# Substitutions in a nanobody against the NatR LytTR domain

The target was the HTH LytTR-type domain of the transcriptional regulatory protein NatR from Bacillus subtilis.

Target sequence: ILIKQKSEMHVLQKKDIIFAERTGRSTTIVTTAEEVQTYQTLNDIKGDLPEKDFLRSHRSFIINIHYIKHFSAYTKHSFTVSFEGTSKKAMITKQQLDYFQNYYF

Starting nanobody, numbered sequentially along the chain: DVQLVESGGGLVQAGGSLRLSCAASGFTFEAFFEYWGRQAPGKGREWVSGIIHISDSIAYAKSVKGRFTISRDNAKNTLYLQMNNLKPEDTALYYCARADGRNIRLKYWGQGTQVTVSS

All structures and effects on binding here are computed predictions, presumably sensible ones, and none was measured.

Step 1. R102T, in CDR3, left predicted binding about the same, and the starting design remained the running best. Arginine and threonine both only grazed target K69 and H70, so there was little to lose. Elsewhere, binder R105 picked up target Y67, while binder S55 came away from target F79.

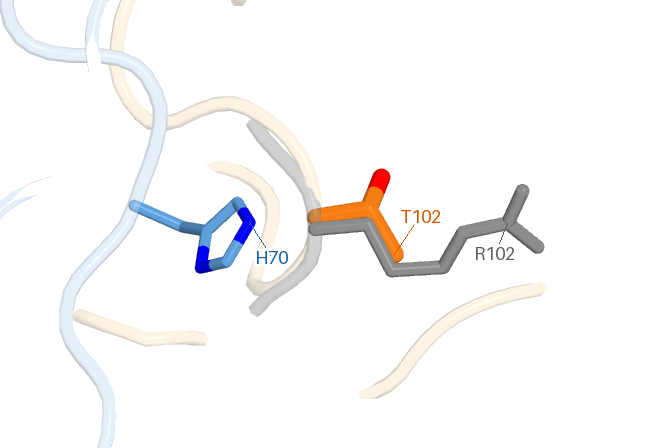
R102T beside target H70, with the old side chain gray, the new one orange and the target blue. Each close-up shows one of several predicted models, with close polar atoms joined by dashes; the text goes by what most predictions agree on, which may be fewer bonds.

Step 2. Together, S55Y in CDR2 and G101T in CDR3 were predicted to impair binding, and both were dropped. The tyrosine kept serine's contact with target F79 and reached K94, while binder position 101 still only brushed target H70. Binder F32 and F33 also gained packing, so the contacts did not explain the loss, and neither substitution could be singled out.

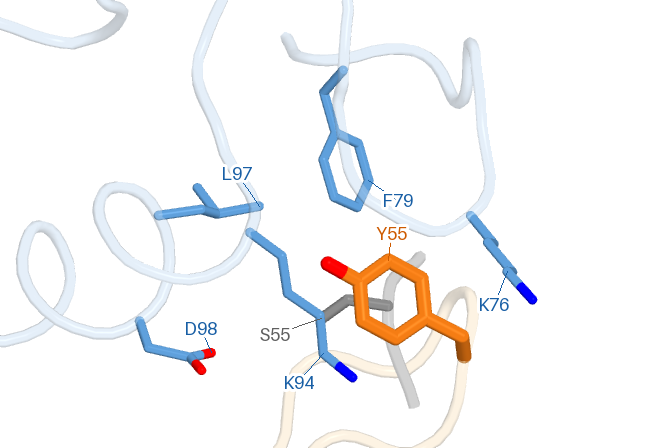
S55Y among target K76, F79, K94, L97 and D98.

Step 3. With F32L in CDR1, predicted affinity hardly moved, and phenylalanine stayed. Leucine lay against target F71 as the ring had, suggesting that this contact did not require aromatic stacking. Other contacts were reshuffled, with binder F33 moving from target Q101 to F100.

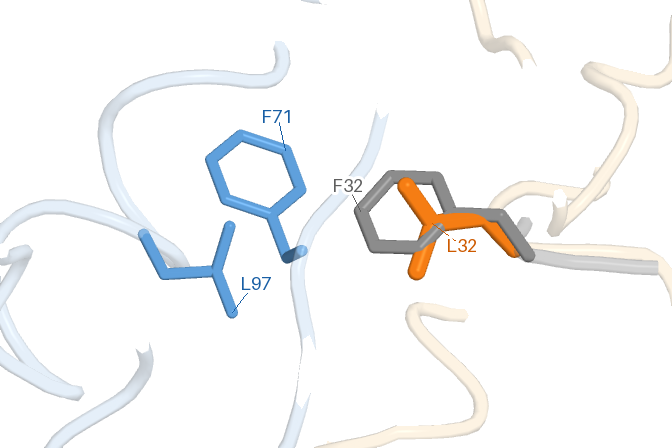
F32L with target F71 and L97.

Step 4. Y35W, also in CDR1, made no appreciable difference to predicted binding and was not kept. Tyrosine had rested against target F105, whereas tryptophan hydrogen-bonded to that residue's backbone. Any benefit may have been cancelled as binder R45 left target F105 and binder K107 lost its hydrogen bond to the target Y104 backbone.

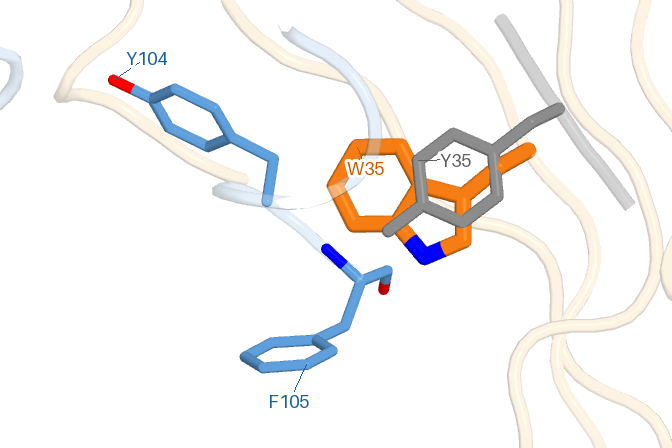
Y35W next to target Y104 and F105.

Step 5. Predicted affinity was essentially unchanged by F32V, so the running best stood. The short valine scarcely reached target F71, but neighbouring binder F33 now met target F71 and F100 in place of Q101. That ring may have covered for the missing one.

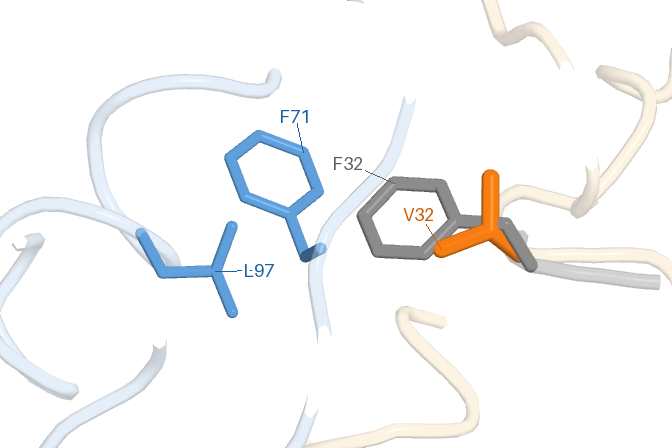
F32V with target F71 and L97.

Step 6. Y35F in CDR1, paired with I52V in CDR2, was predicted to be neutral, and neither was retained. Phenylalanine held on to target F105 and added Y104, while valine preserved isoleucine's contacts with target L97 and Q101. In this combination, at least, the tyrosine hydroxyl and isoleucine's extra carbon seemed dispensable.

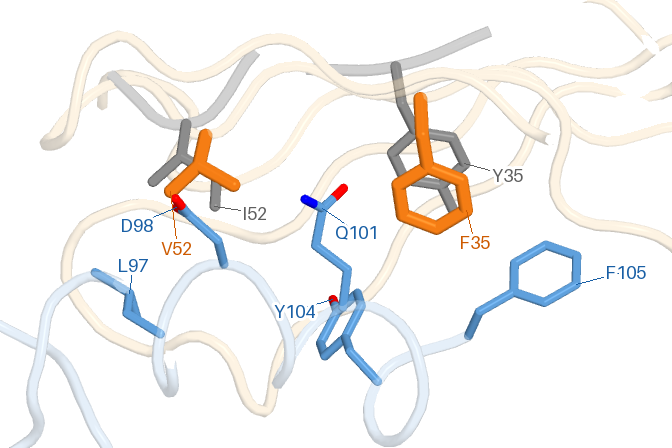
I52V and Y35F with target L97, D98, Q101, Y104 and F105.

Step 7. R102E reversed a CDR3 charge with no real change in predicted binding and was set aside. Where arginine had skimmed target K69 and H70, glutamate hydrogen-bonded to H70 through its own backbone, an interaction that did not call on the new charge.

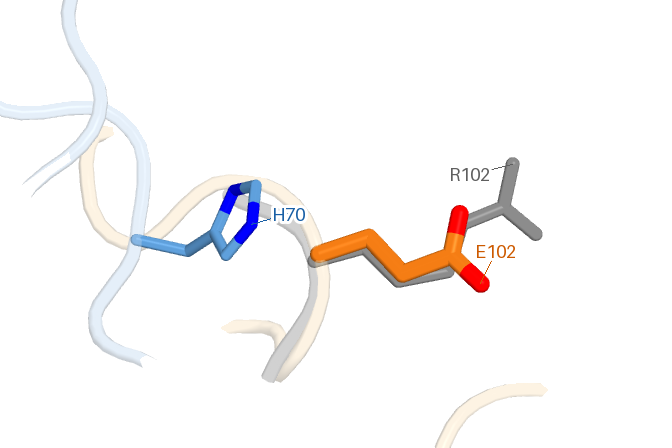
R102E beside target H70.

Step 8. I52N in CDR2 made predicted binding far weaker and was discarded. Isoleucine had nestled against target L97 and Q101; with asparagine, the nanobody could no longer be placed reliably. Since valine had been tolerated in step 6, the likely problem was a polar amide at a site suited to hydrocarbon.

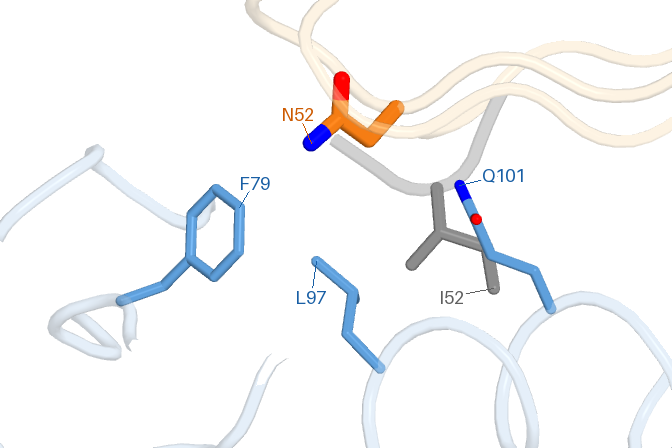
I52N with target F79, L97 and Q101, the old binder superimposed on the new pose.

Step 9. After I104K in CDR3, predicted affinity decreased sharply, and isoleucine stayed. It had sat among target I68, F100 and Y104, with a main-chain hydrogen bond to the backbone of target K69. The lysine variant gave no trustworthy binding geometry, plausibly because burying a charge in that hydrophobic cluster was too costly.

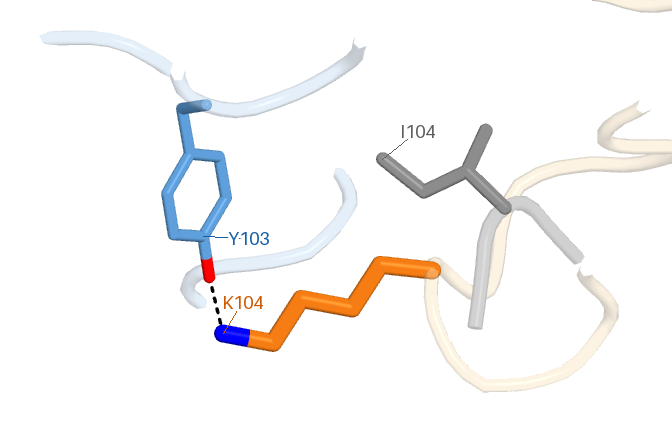
I104K with target Y103, the old binder superimposed on the new pose.

Step 10. The CDR2 substitutions I54L and S55T were predicted to improve binding slightly, and the pair entered the running best. Leucine kept target F71 and F79 and added S72. Threonine extended serine's contact with target F79 to K94 and L97, and hydrogen-bonded to D98, although binder I52 lost target L97. A methyl beside a hydroxyl seemed well matched to this mixed surface, but the credit could not be divided between the substitutions.

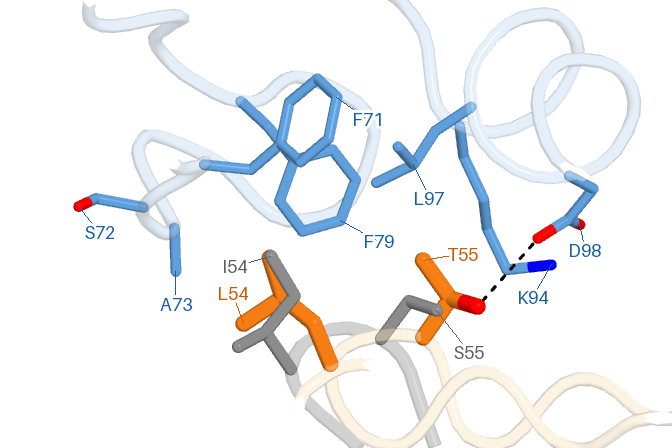
I54L and S55T among target F71, S72, A73, F79, K94, L97 and D98.

Step 11. Predicted binding was slightly weaker with L54V, so leucine remained. Valine still touched target F79 but lost F71 and S72. Both isoleucine and leucine had reached target F71, which suggested that this CDR2 position benefited from a longer side chain.

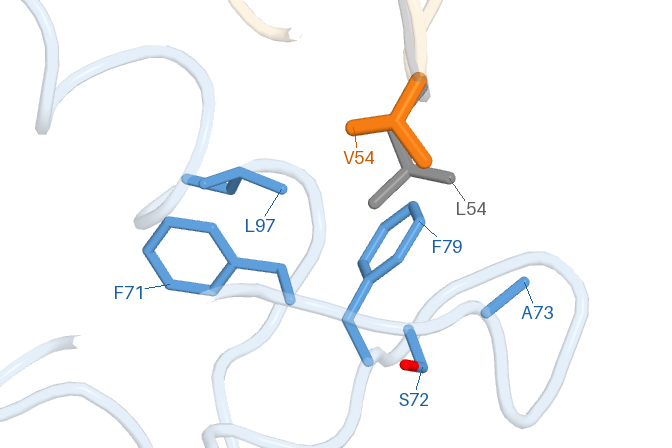
L54V with target F71, S72, A73, F79 and L97.

Step 12. A99V in CDR3 increased predicted affinity and was carried forward. Alanine and valine both leaned on target Y104, but the added methyl groups probably filled the space beside the ring better. Binder F32 also gained target F100, and binder F33 gained target F105, while binder N103 and I104 gave up packing against target K69 and Y104, respectively.

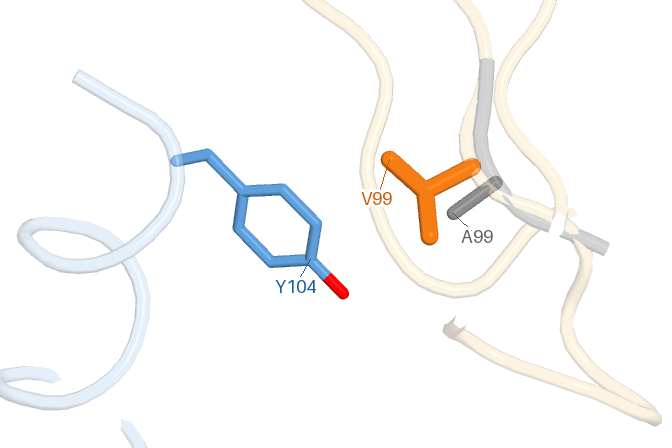
A99V against target Y104.

Step 13. Predicted binding held steady with R105K in CDR3, which was not adopted. In the running best, arginine lay against target E84 and formed a salt bridge with it. Lysine instead hydrogen-bonded to the backbone of target H66, apparently an even exchange of polar interactions.

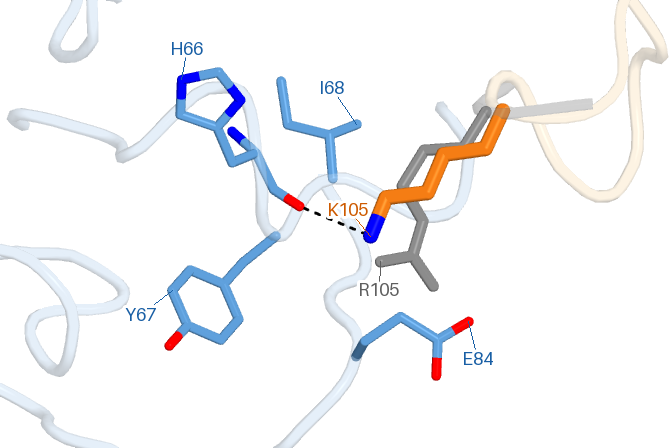
R105K with target H66, Y67, I68 and E84.

Step 14. R102N neither increased nor decreased predicted affinity noticeably, and arginine was retained. Asparagine stayed just as peripheral to target K69 and H70. Binder K107 gained a hydrogen bond to the target Y104 backbone, without evident benefit.

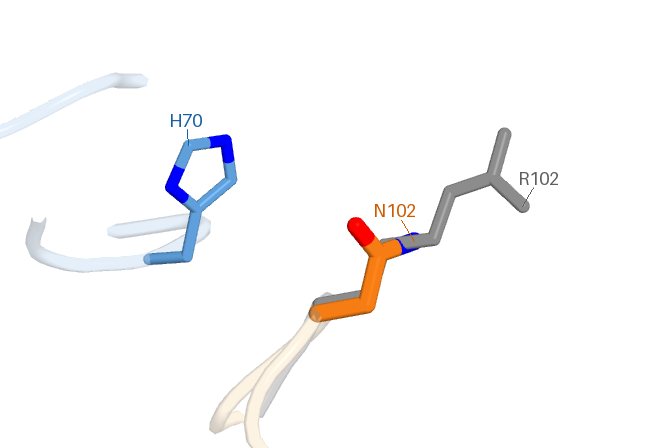
R102N beside target H70.

Step 15. F33L in CDR1 gave stronger predicted binding and joined the running best. Phenylalanine had contacted target Q101, Y104 and F105; leucine kept only Q101 and Y104. The contacts alone did not account for the gain, though a smaller side chain may have fitted more comfortably now that binder V99 also bore on target Y104.

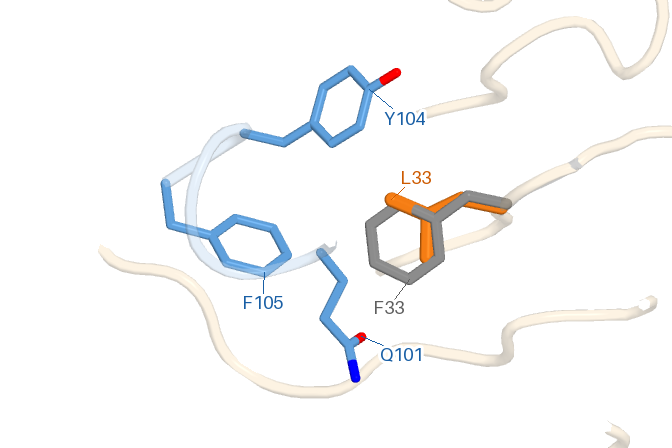
F33L with target Q101, Y104 and F105.

Step 16. R102S left predicted affinity level with the running best and went no further. Serine, like arginine, made only glancing contact with target K69 and H70, so side-chain length seemed to matter little at this point in CDR3.

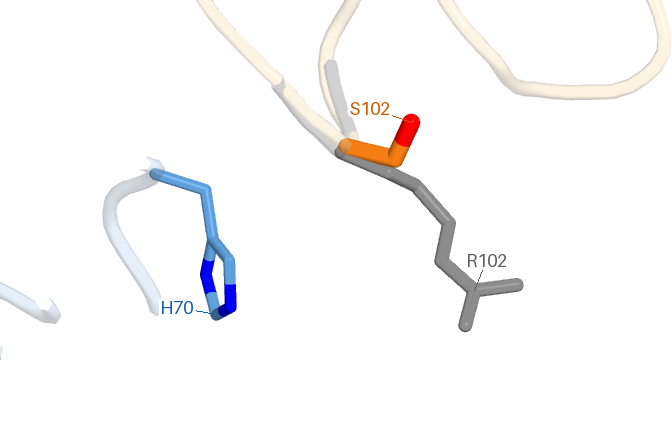
R102S beside target H70.

Step 17. Y35I was predicted to impair binding, and tyrosine stayed in CDR1. Isoleucine still met target F105, and binder W47, Y95 and N103 even gained contacts, so lost partners were not the explanation. Given the earlier tolerance of tryptophan and phenylalanine, a flat ring probably suited this site better than a branched aliphatic group.

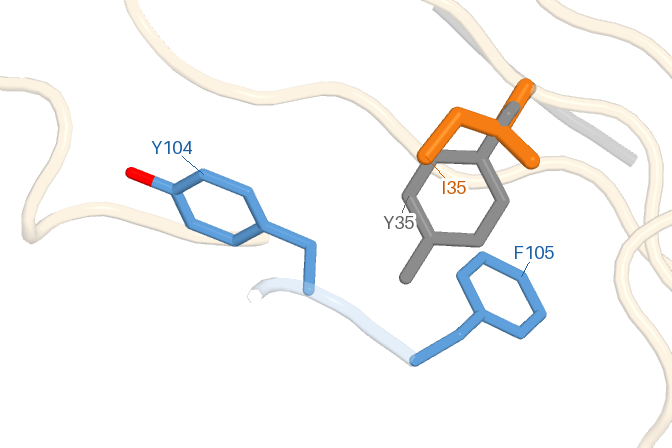
Y35I next to target Y104 and F105.

Step 18. With R105H, predicted affinity increased slightly, making this the running best. By now the CDR3 arginine was only loosely in touch with target H66, Y67 and I68. Histidine settled against target H66 and hydrogen-bonded to the backbones of H66 and I68, perhaps because its compact ring held polar atoms at a suitable distance. Binder F32 also gained target Y104.

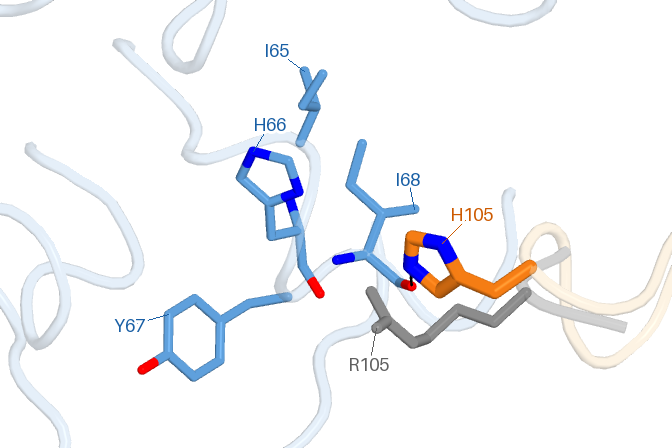
R105H with target I65, H66, Y67 and I68.

Step 19. R102E, made on this newer background, had no clear effect on predicted binding and was not kept. Glutamate lay at the fringe of target K69 and H70, as arginine had, and formed no salt bridge with the lysine.

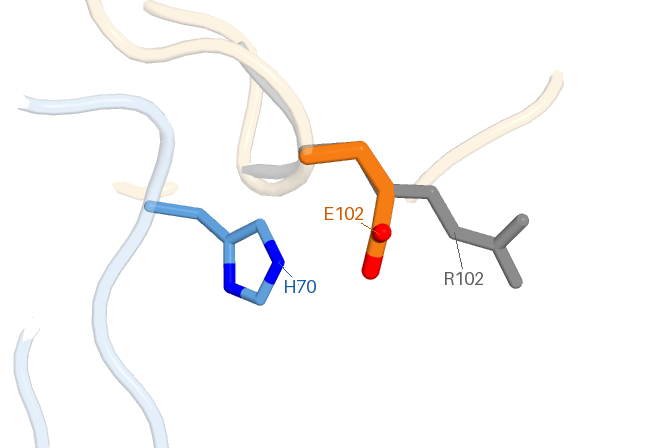
R102E beside target H70.

The best design overall carried F33L, I54L, S55T, A99V and R105H. Its predicted binding was far stronger than that of the starting nanobody, and its interface was modelled with moderate confidence.

Final sequence: DVQLVESGGGLVQAGGSLRLSCAASGFTFEAFLEYWGRQAPGKGREWVSGIIHLTDSIAYAKSVKGRFTISRDNAKNTLYLQMNNLKPEDTALYYCARVDGRNIHLKYWGQGTQVTVSS

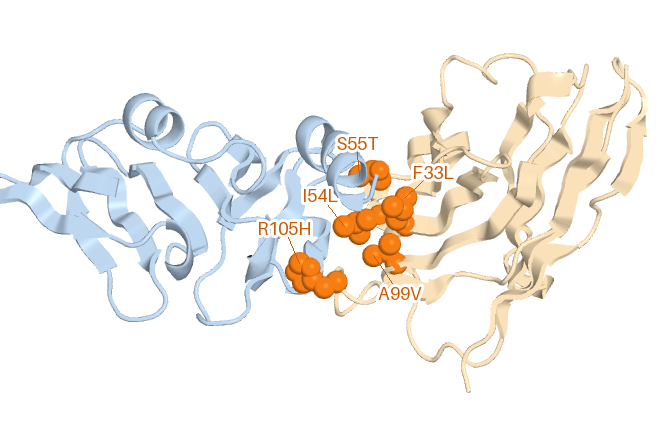
The final complex, with the target pale blue, the binder pale orange and side chains that differ from the start as orange spheres.

The predictions favored a mostly hydrophobic binding face with well-fitted aliphatic side chains. Binder I104 lay against target I68, F71 and F100 while pairing with the K69 backbone, and binder I52 met target D98 and Q101. Around target Y104, the preferred binder residues were valine at 99 and leucine at 33, while leucine at 54 spanned target F71, S72 and F79. Binder position 35 did best with an aromatic ring against target F105, whereas position 32 tolerated smaller hydrophobic residues in the starting design.

Polar contacts completed the face, with binder T55 and S57 at target K94 and D98, and binder H105 along the backbone of target H66 and I68. Binder position 102 was indifferent to every replacement tried. The predictions argued most strongly against a polar amide at binder position 52 or a positive charge at 104, plainly against losing the ring at 35 or combining S55Y with G101T, and mildly against shortening the side chain at 54.